# Mutating a minibinder against a Flavobacterium leucine-rich repeat protein

The target is a leucine-rich repeat protein from Flavobacterium.

Target sequence: MKLQIKLFIFMLCSLITQAQEPVYQKDKVTFYNLKDALKNPFQVKTLHLTGSNESLQNIDFSVFKNLEFLSLKEGHLDEIPQGITQLKSLKVLDLSGNNFKKLPTHFKNLKRLHELYLNEDKNLQLNEAFSILAEMPNLKYLHLENDNLDTLPNSINKLKFIEKLYLNNNHFKEIPNLQSLDHLIYLDLKDNQIQPEVIDMRNLNFGFKINF

Starting binder: MKVKLKLLSIERVPIPDSPENPYEPAYIYTYLQTDLDTGEEKIVAKLVRRFKDTGDVEITEIPV

Folding the sequences together gives this model.
């Protein structure tokens, strides 16, 4: 009995330590085009529609009831496609590289949205956008990279729930005042115009890490 | 020896608040140091502390 138990434990440990690399499986919930995604919309959890595609404006995205990740990156879209604001499971939305002037008022209905990319969205009216985003308590990560910014509207201070803010590749000459954002832990200012000599070591009062 | 410093990050030190602590919250400045004679690069860090009562600044090089 003791020998059989030790042999069983040894075999079990050997099975655990025989690292069979996970066989790469085709992801049944990740799609890269509308044609395939529309065959089984309820199956789709991740949808990558990078690049210009005029057919996106003719699609009601609310058919993707279980969608958790959506990229419309580089779509050159003038308006957010129909049904996006009804994606109740959506956690990550990439709207980078588009021509949006406004977010729709119902954008705040994305109750589970955790991370939003607004990179290269140079026409977006940020003051109005931030007023909508301020009503989204689960939004933690906001990307505003390469947006031709040198300042932020004061409405940024309404985004009380943001934990990480990415401002890479803009034209900031000084660190924006974000001290009222009590949950902010990370600010990325890489590839801006901040001169080291304007950073006064004696008067720093922020609780977040800044990357340059 | 001549060196060039490129600022990489500034981070607040997570220290519990204490009435016995003579310092304001401290900051770590992390730099890329380039030796201008050899071109060798290394990461260096400086702890920047400020006294509560005087405002005097103390800068200490620390291990990375």

All structures and binding changes described here are computed predictions, not experimental observations.

## Y27W and R50A

The Y27W, R50A variant is expected to bind more weakly than the starting design. Binder Y27 lies against target L204 and F206 and hydrogen-bonds to the F206 backbone, while binder R50 bonds to the backbone of target R202. Tryptophan lacks the tyrosine hydroxyl and alanine has no side-chain donor, so both bonds may be lost, though the variant's position on the target is uncertain.

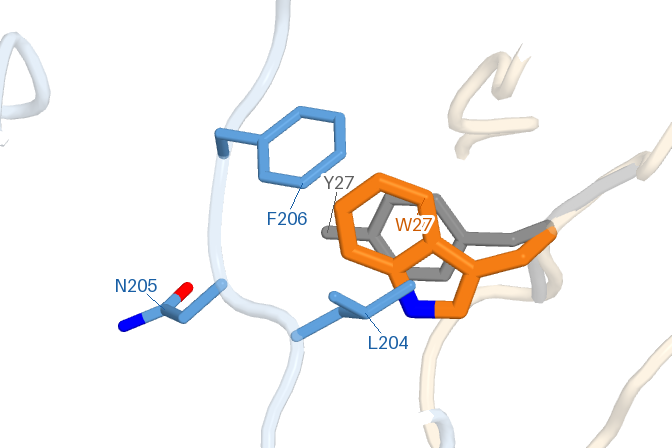
Y27W overlaid on the starting pose, with the old side chain gray, the new one orange and target L204, N205 and F206 blue. Only one of the repeated predictions is pictured each time, with dashes for its possible hydrogen bonds; the text counts only contacts that most of the models share.

## L7I, I10V and Y27K

With L7I, I10V and Y27K, predicted binding worsens sharply against the starting design, still the current lead. On the binder's first strand, L7 touches target F212, and I10 nestles among target I199, F206 and F212. No reliable binding mode emerges, but shortening I10 and placing a charged lysine by target L204 and F206 plausibly suit this oily surface poorly.

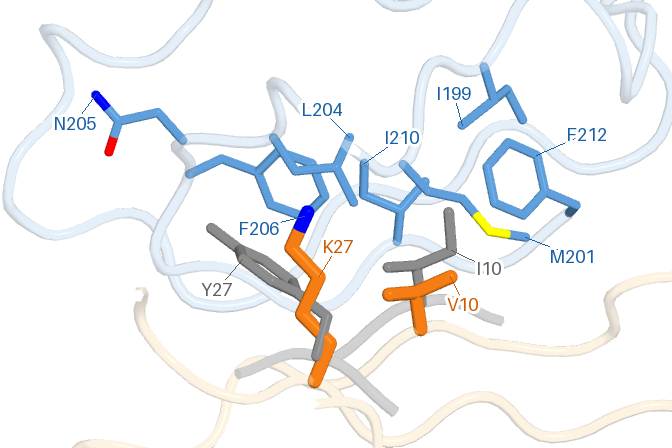
I10V and Y27K overlaid on the starting pose, near target I199, L204, F206 and F212.

## L8F, R12M and Y27F

Against the current lead, L8F, R12M and Y27F are predicted to make a far poorer binder, with no clear placement. In the lead, L8 pairs backbone to backbone with target F212, and R12 rests on target G207. Y27F keeps the ring but removes the hydroxyl, hinting that the bond to target F206 matters, although either companion mutation could be responsible.

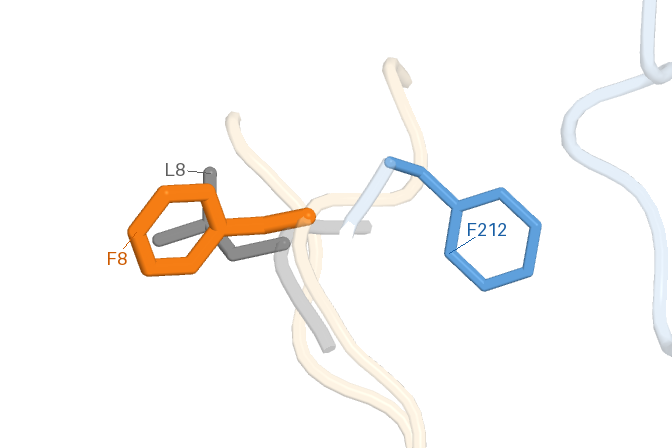
L8F beside target F212.

## E11W, Y27M and Y29W

Under E11W, Y27M and Y29W, the modelled interaction is less favourable than the lead's. Binder E11 normally lies along target K209, and binder Y29 against target M201 and L204. The variant cannot be placed reliably, so crowding by the tryptophans and loss of the Y27 ring and hydroxyl are only candidate explanations.

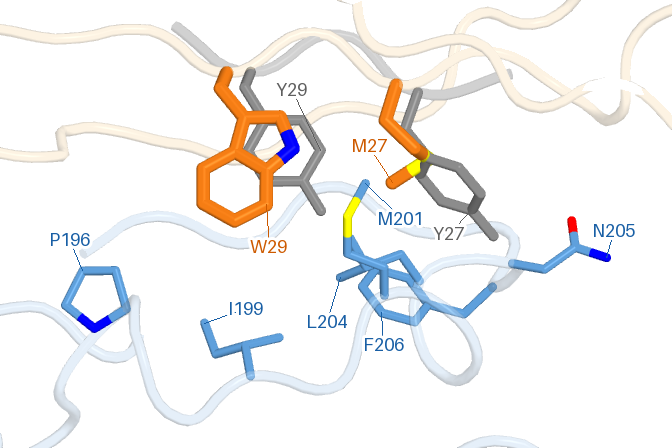
Y27M and Y29W with target I199, M201, L204 and F206.

## E11F and Y27M

All told, the E11F, Y27M variant is predicted to bind much more weakly than the lead, and its contacts are unresolved. Phenylalanine removes a negative charge beside target K209, while methionine cannot reproduce tyrosine's flat ring or donate its hydrogen bond to target F206. Either loss could contribute.

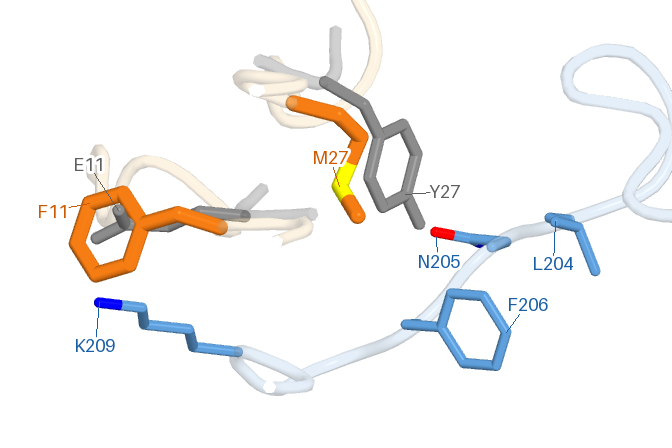
Y27M and E11F with target L204, F206 and K209.

## S9L, I10W and R12I

The S9L, I10W, R12I variant is expected to show far weaker binding than the lead. Binder S9 only grazes target K209, I210 and F212, whereas I10 sits within the hydrophobic patch and R12 meets target G207. Tryptophan may be too bulky at position 10, but there is no dependable model of the complex to confirm it.

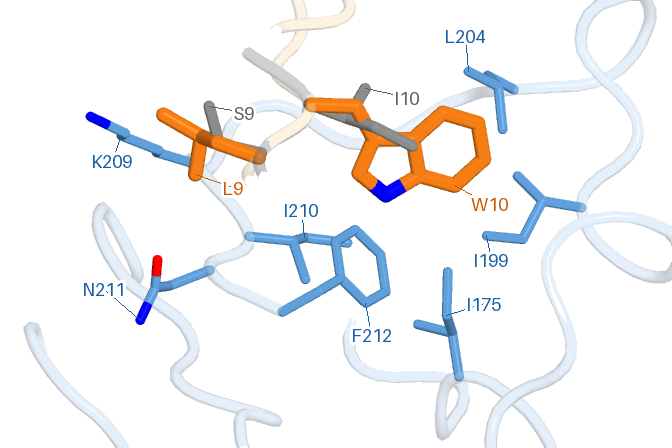
I10W and S9L overlaid on the starting pose, near target I199, K209, I210 and F212.

## S9T and S18D

With S9T and S18D, predicted binding holds at about the lead's level. Threonine, which suits strands, adds a methyl group and turns a glancing contact with target K209 into proper packing. Binder position 18, in a loop, makes no lasting contact as either residue. Neither mutation is carried forward.

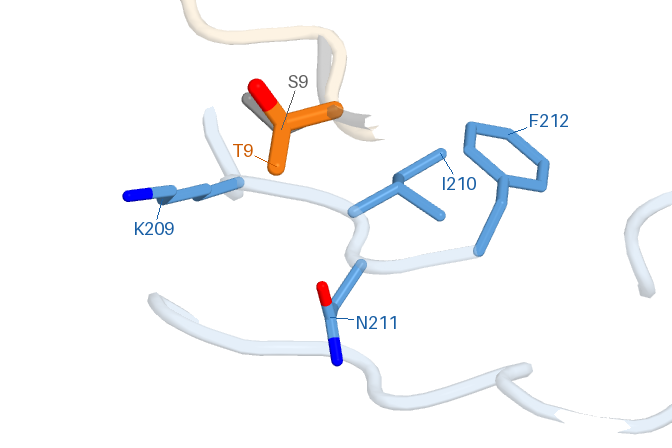
S9T with target K209, I210, N211 and F212.

## E11A, Y31L and R50H

Compared with the lead, E11A, Y31L and R50H are predicted to leave a much poorer binder, with no settled position. Alanine trims the side chain that meets target K209, and histidine may be too short to reach the backbone of target R202. Binder Y31 only brushes target M201, though its replacement could matter too.

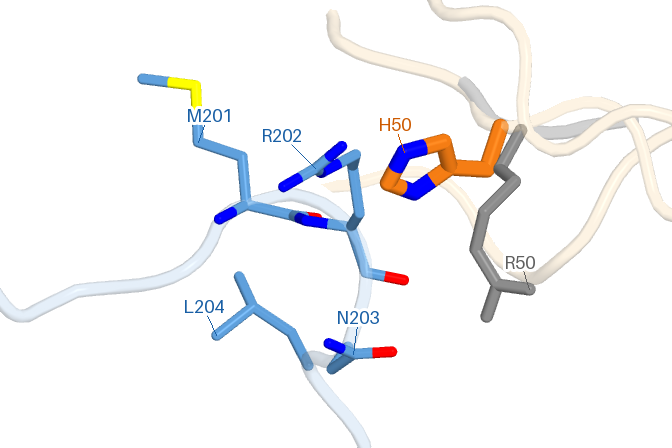
R50H overlaid on the starting pose, near target M201, R202, N203 and L204.

## E11R and V57Q

Under E11R and V57Q, the computed interaction is disfavoured relative to the lead. E11R puts a positive charge next to target K209, and V57Q replaces a compact side chain lying against target R202 with a longer, polar one. Repulsion and poorer packing are both plausible, though the bound arrangement is uncertain.

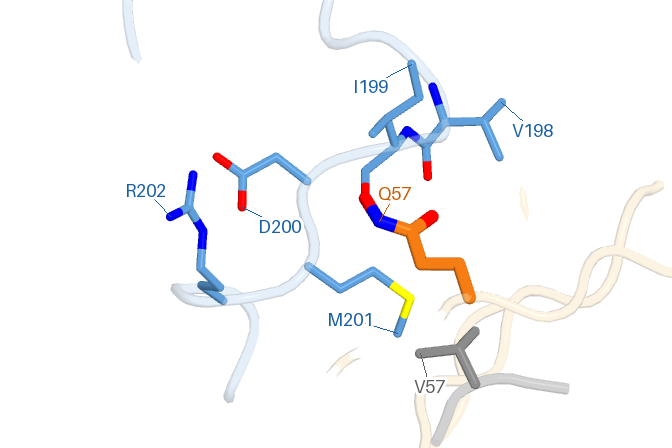
V57Q with target D200, M201 and R202.

## L5E and Y29F

Altogether, the L5E, Y29F variant is predicted to bind far more strongly than the starting design, and it becomes the current lead. Binder F29 keeps the tyrosine's contacts with target M201 and L204 and also reaches target I199. Shedding a hydroxyl probably suits these nonpolar neighbours. Binder position 5 has no steady contact before or after, but the mutations arrive together, so neither can take sole credit.

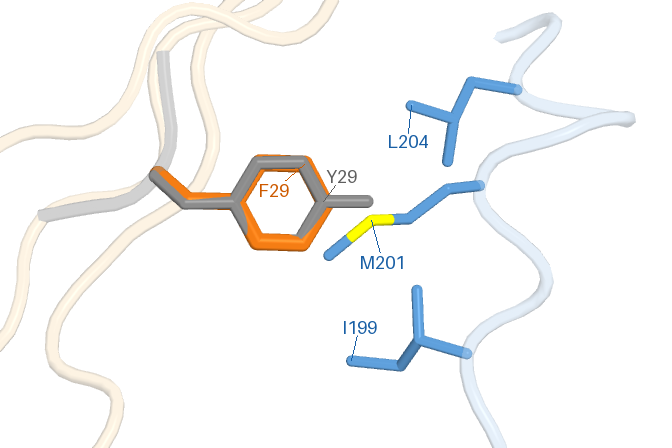
Y29F with target I199, M201 and L204, the old binder overlaid on the new pose.

## L8V, I10R and Y27I

The L8V, I10R, Y27I variant is expected to bind far more weakly than the new lead, and it finds no convincing fit. Arginine would bring a charge among target I199, F206 and F212, while isoleucine cannot make Y27's side-chain hydrogen bond. Valine could in principle preserve L8's backbone bond to target F212.

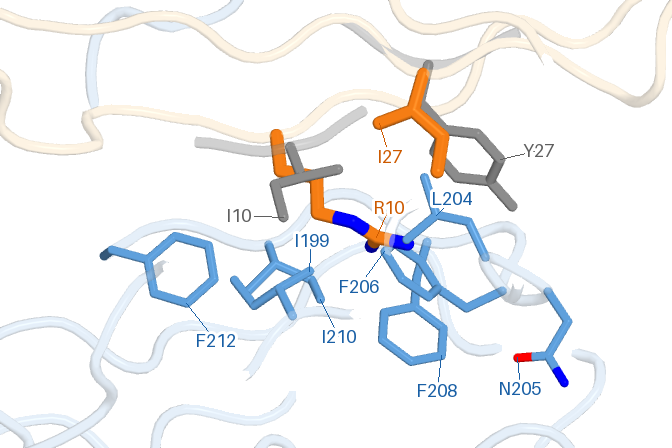
I10R and Y27I overlaid on the lead's pose, near target I199, L204, F206 and F212.

## E24D, I28T and F51Y

With E24D, I28T and F51Y, computed binding stays about the same, and the lead stands. None of these binder positions touches the target consistently, before or after. Elsewhere, the lead's salt bridge between binder E11 and target K209 disappears, suggesting that this charge pair is dispensable.

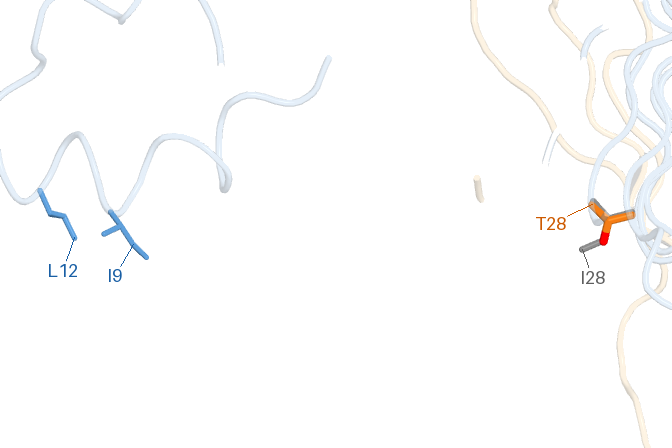
I28T with target I9 and L12.

## E20D, E58V and V64P

Against the current lead, E20D, E58V and V64P are predicted to leave binding essentially unchanged, and they are not kept. Binder positions 20 and 64 lie in loops and 58 is on the fourth strand. Neither the old nor the new residues engage the target steadily, which fits the result.

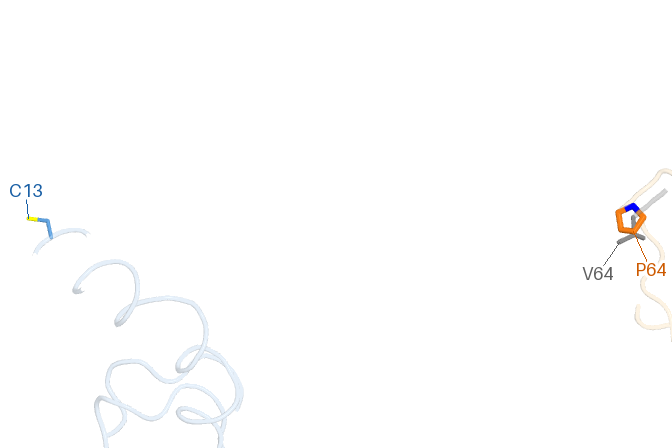
V64P with target C13.

## I28T and E58V

Under I28T and E58V, the modelled interaction is largely unaffected, so the lead stays. Neither binder position has a persistent target contact in either form. The salt bridge from binder E11 to target K209 is again lost without evident cost.

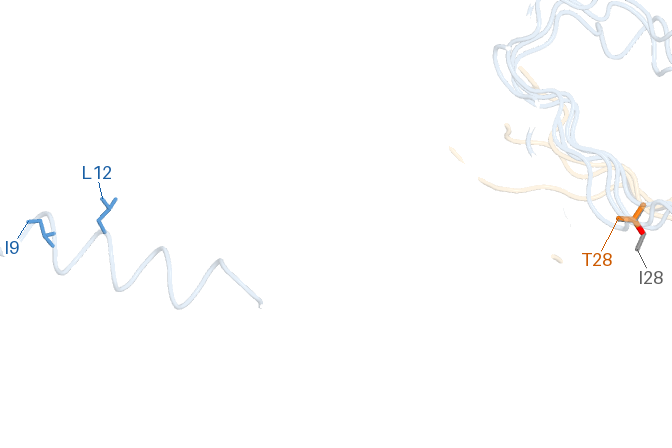
I28T shown with target I9 and L12.

## E11K and R50L

Overall, the E11K, R50L variant is predicted to bind far more weakly than the lead. Binder K11 still lies against target K209, and L50 against target R202, but the salt bridge and the hydrogen bond to the R202 backbone are gone. Since other variants tolerate losing that bridge, the likelier causes are the missing hydrogen bond, repulsion between the lysines, or both.

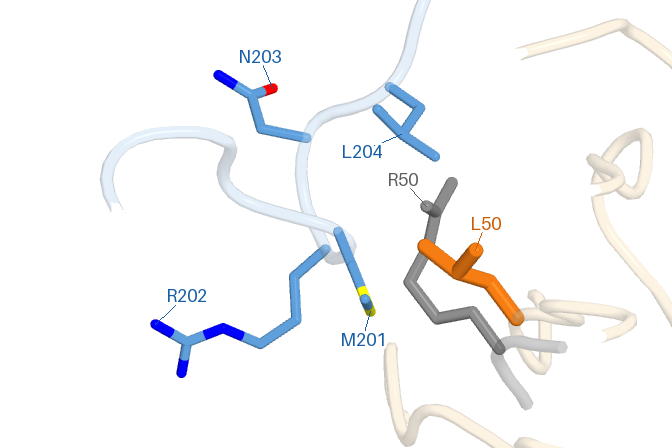
R50L with target M201, R202, N203 and L204.

## F29I, T30L and I59V

The F29I, T30L, I59V variant is expected to bind more strongly than the current lead, and it takes over. Binder I29 retains target M201 but gives up I199 and L204, V59 loosens its contact with M201, and position 30 still has no steady partner.

The gains appear elsewhere: binder L7 reaches target I199, binder V48 meets target L204, and binder R12 hydrogen-bonds to the backbone of target F206. Smaller side chains may let the sheet settle more snugly, though no single mutation is isolated.

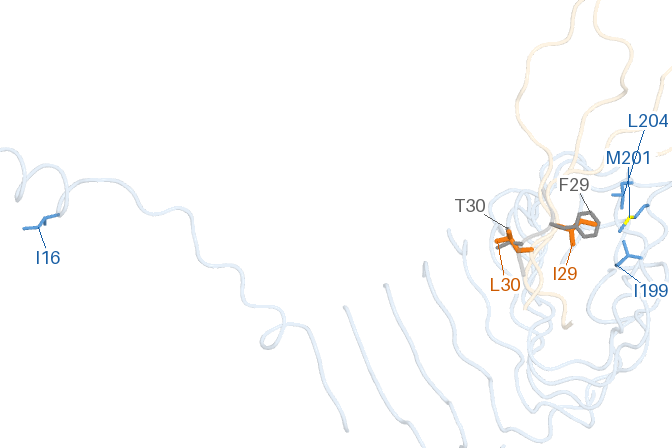
F29I and T30L with target I16, I199, M201 and L204.

## L8Y and S9Y

With L8Y and S9Y, predicted binding worsens relative to the new lead. Binder Y8 keeps the backbone bond to target F212, and Y9 presses against target K209 and I210, which serine only skims. The contacts do not explain the decline.

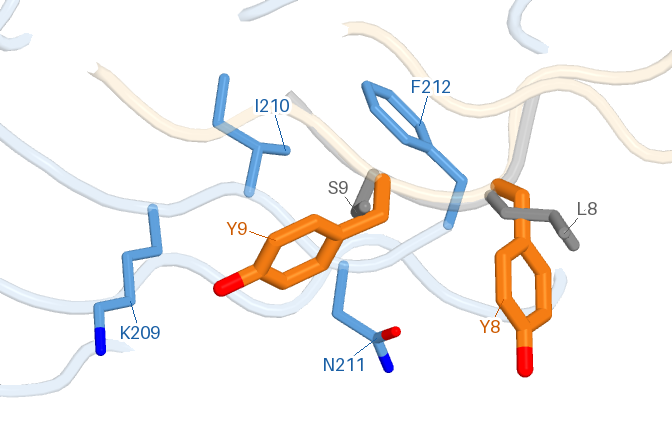
S9Y and L8Y with target K209, I210, N211 and F212.

## What this target wants from a binder

The best design carries L5E, Y29I (by way of Y29F), T30L and I59V. It is predicted to bind far better than the start, with a confidently modelled interface.

Final binder: MKVKEKLLSIERVPIPDSPENPYEPAYIILYLQTDLDTGEEKIVAKLVRRFKDTGDVEVTEIPV

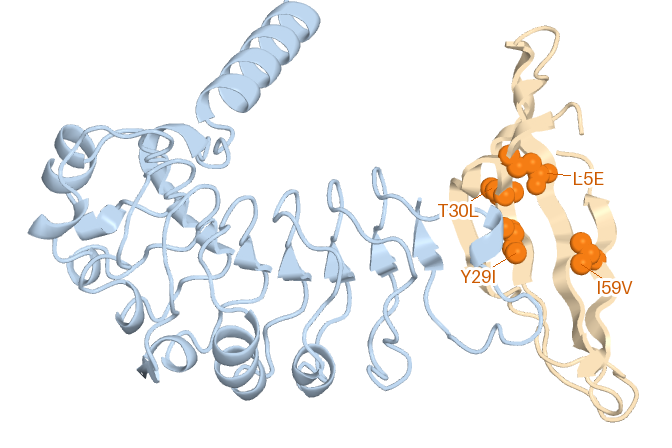
The whole final complex, with the target pale blue, the binder pale orange and side chains that differ from the start as orange spheres.

The predictions favour a binder whose first strand pairs with the strand at the end of the target sequence, through backbone bonds from binder L8 to target F212 and binder I10 to target I210. Aliphatic side chains cover the hydrophobic patch alongside: binder L7 and I10 share target I199 and F212, while binder I29, V48 and V57 gather around target M201. Both improved leads have a nonpolar residue at binder position 29, although other mutations accompany it each time.

They also favour side chains that can hydrogen-bond to the backbone of the target's loop. Binder Y27 and R12 reach target F206, and binder R50 reaches target R202, with the Y27 ring also covering target L204 and F206. Glutamate at binder position 11 suits target K209, even though the salt bridge itself seems optional.

Every variant that replaces binder I10, E11, R12, Y27 or R50 is predicted to bind worse, though always with other mutations present. The cautious reading is to keep those residues, avoiding bulk or charge at 10, positive charge at 11, the loss of a well-placed donor at 27 or 50, and paired tyrosines at 8 and 9. The changes tried at binder positions 18, 20, 24, 28, 51, 58 and 64, which lack steady contacts, make little predicted difference.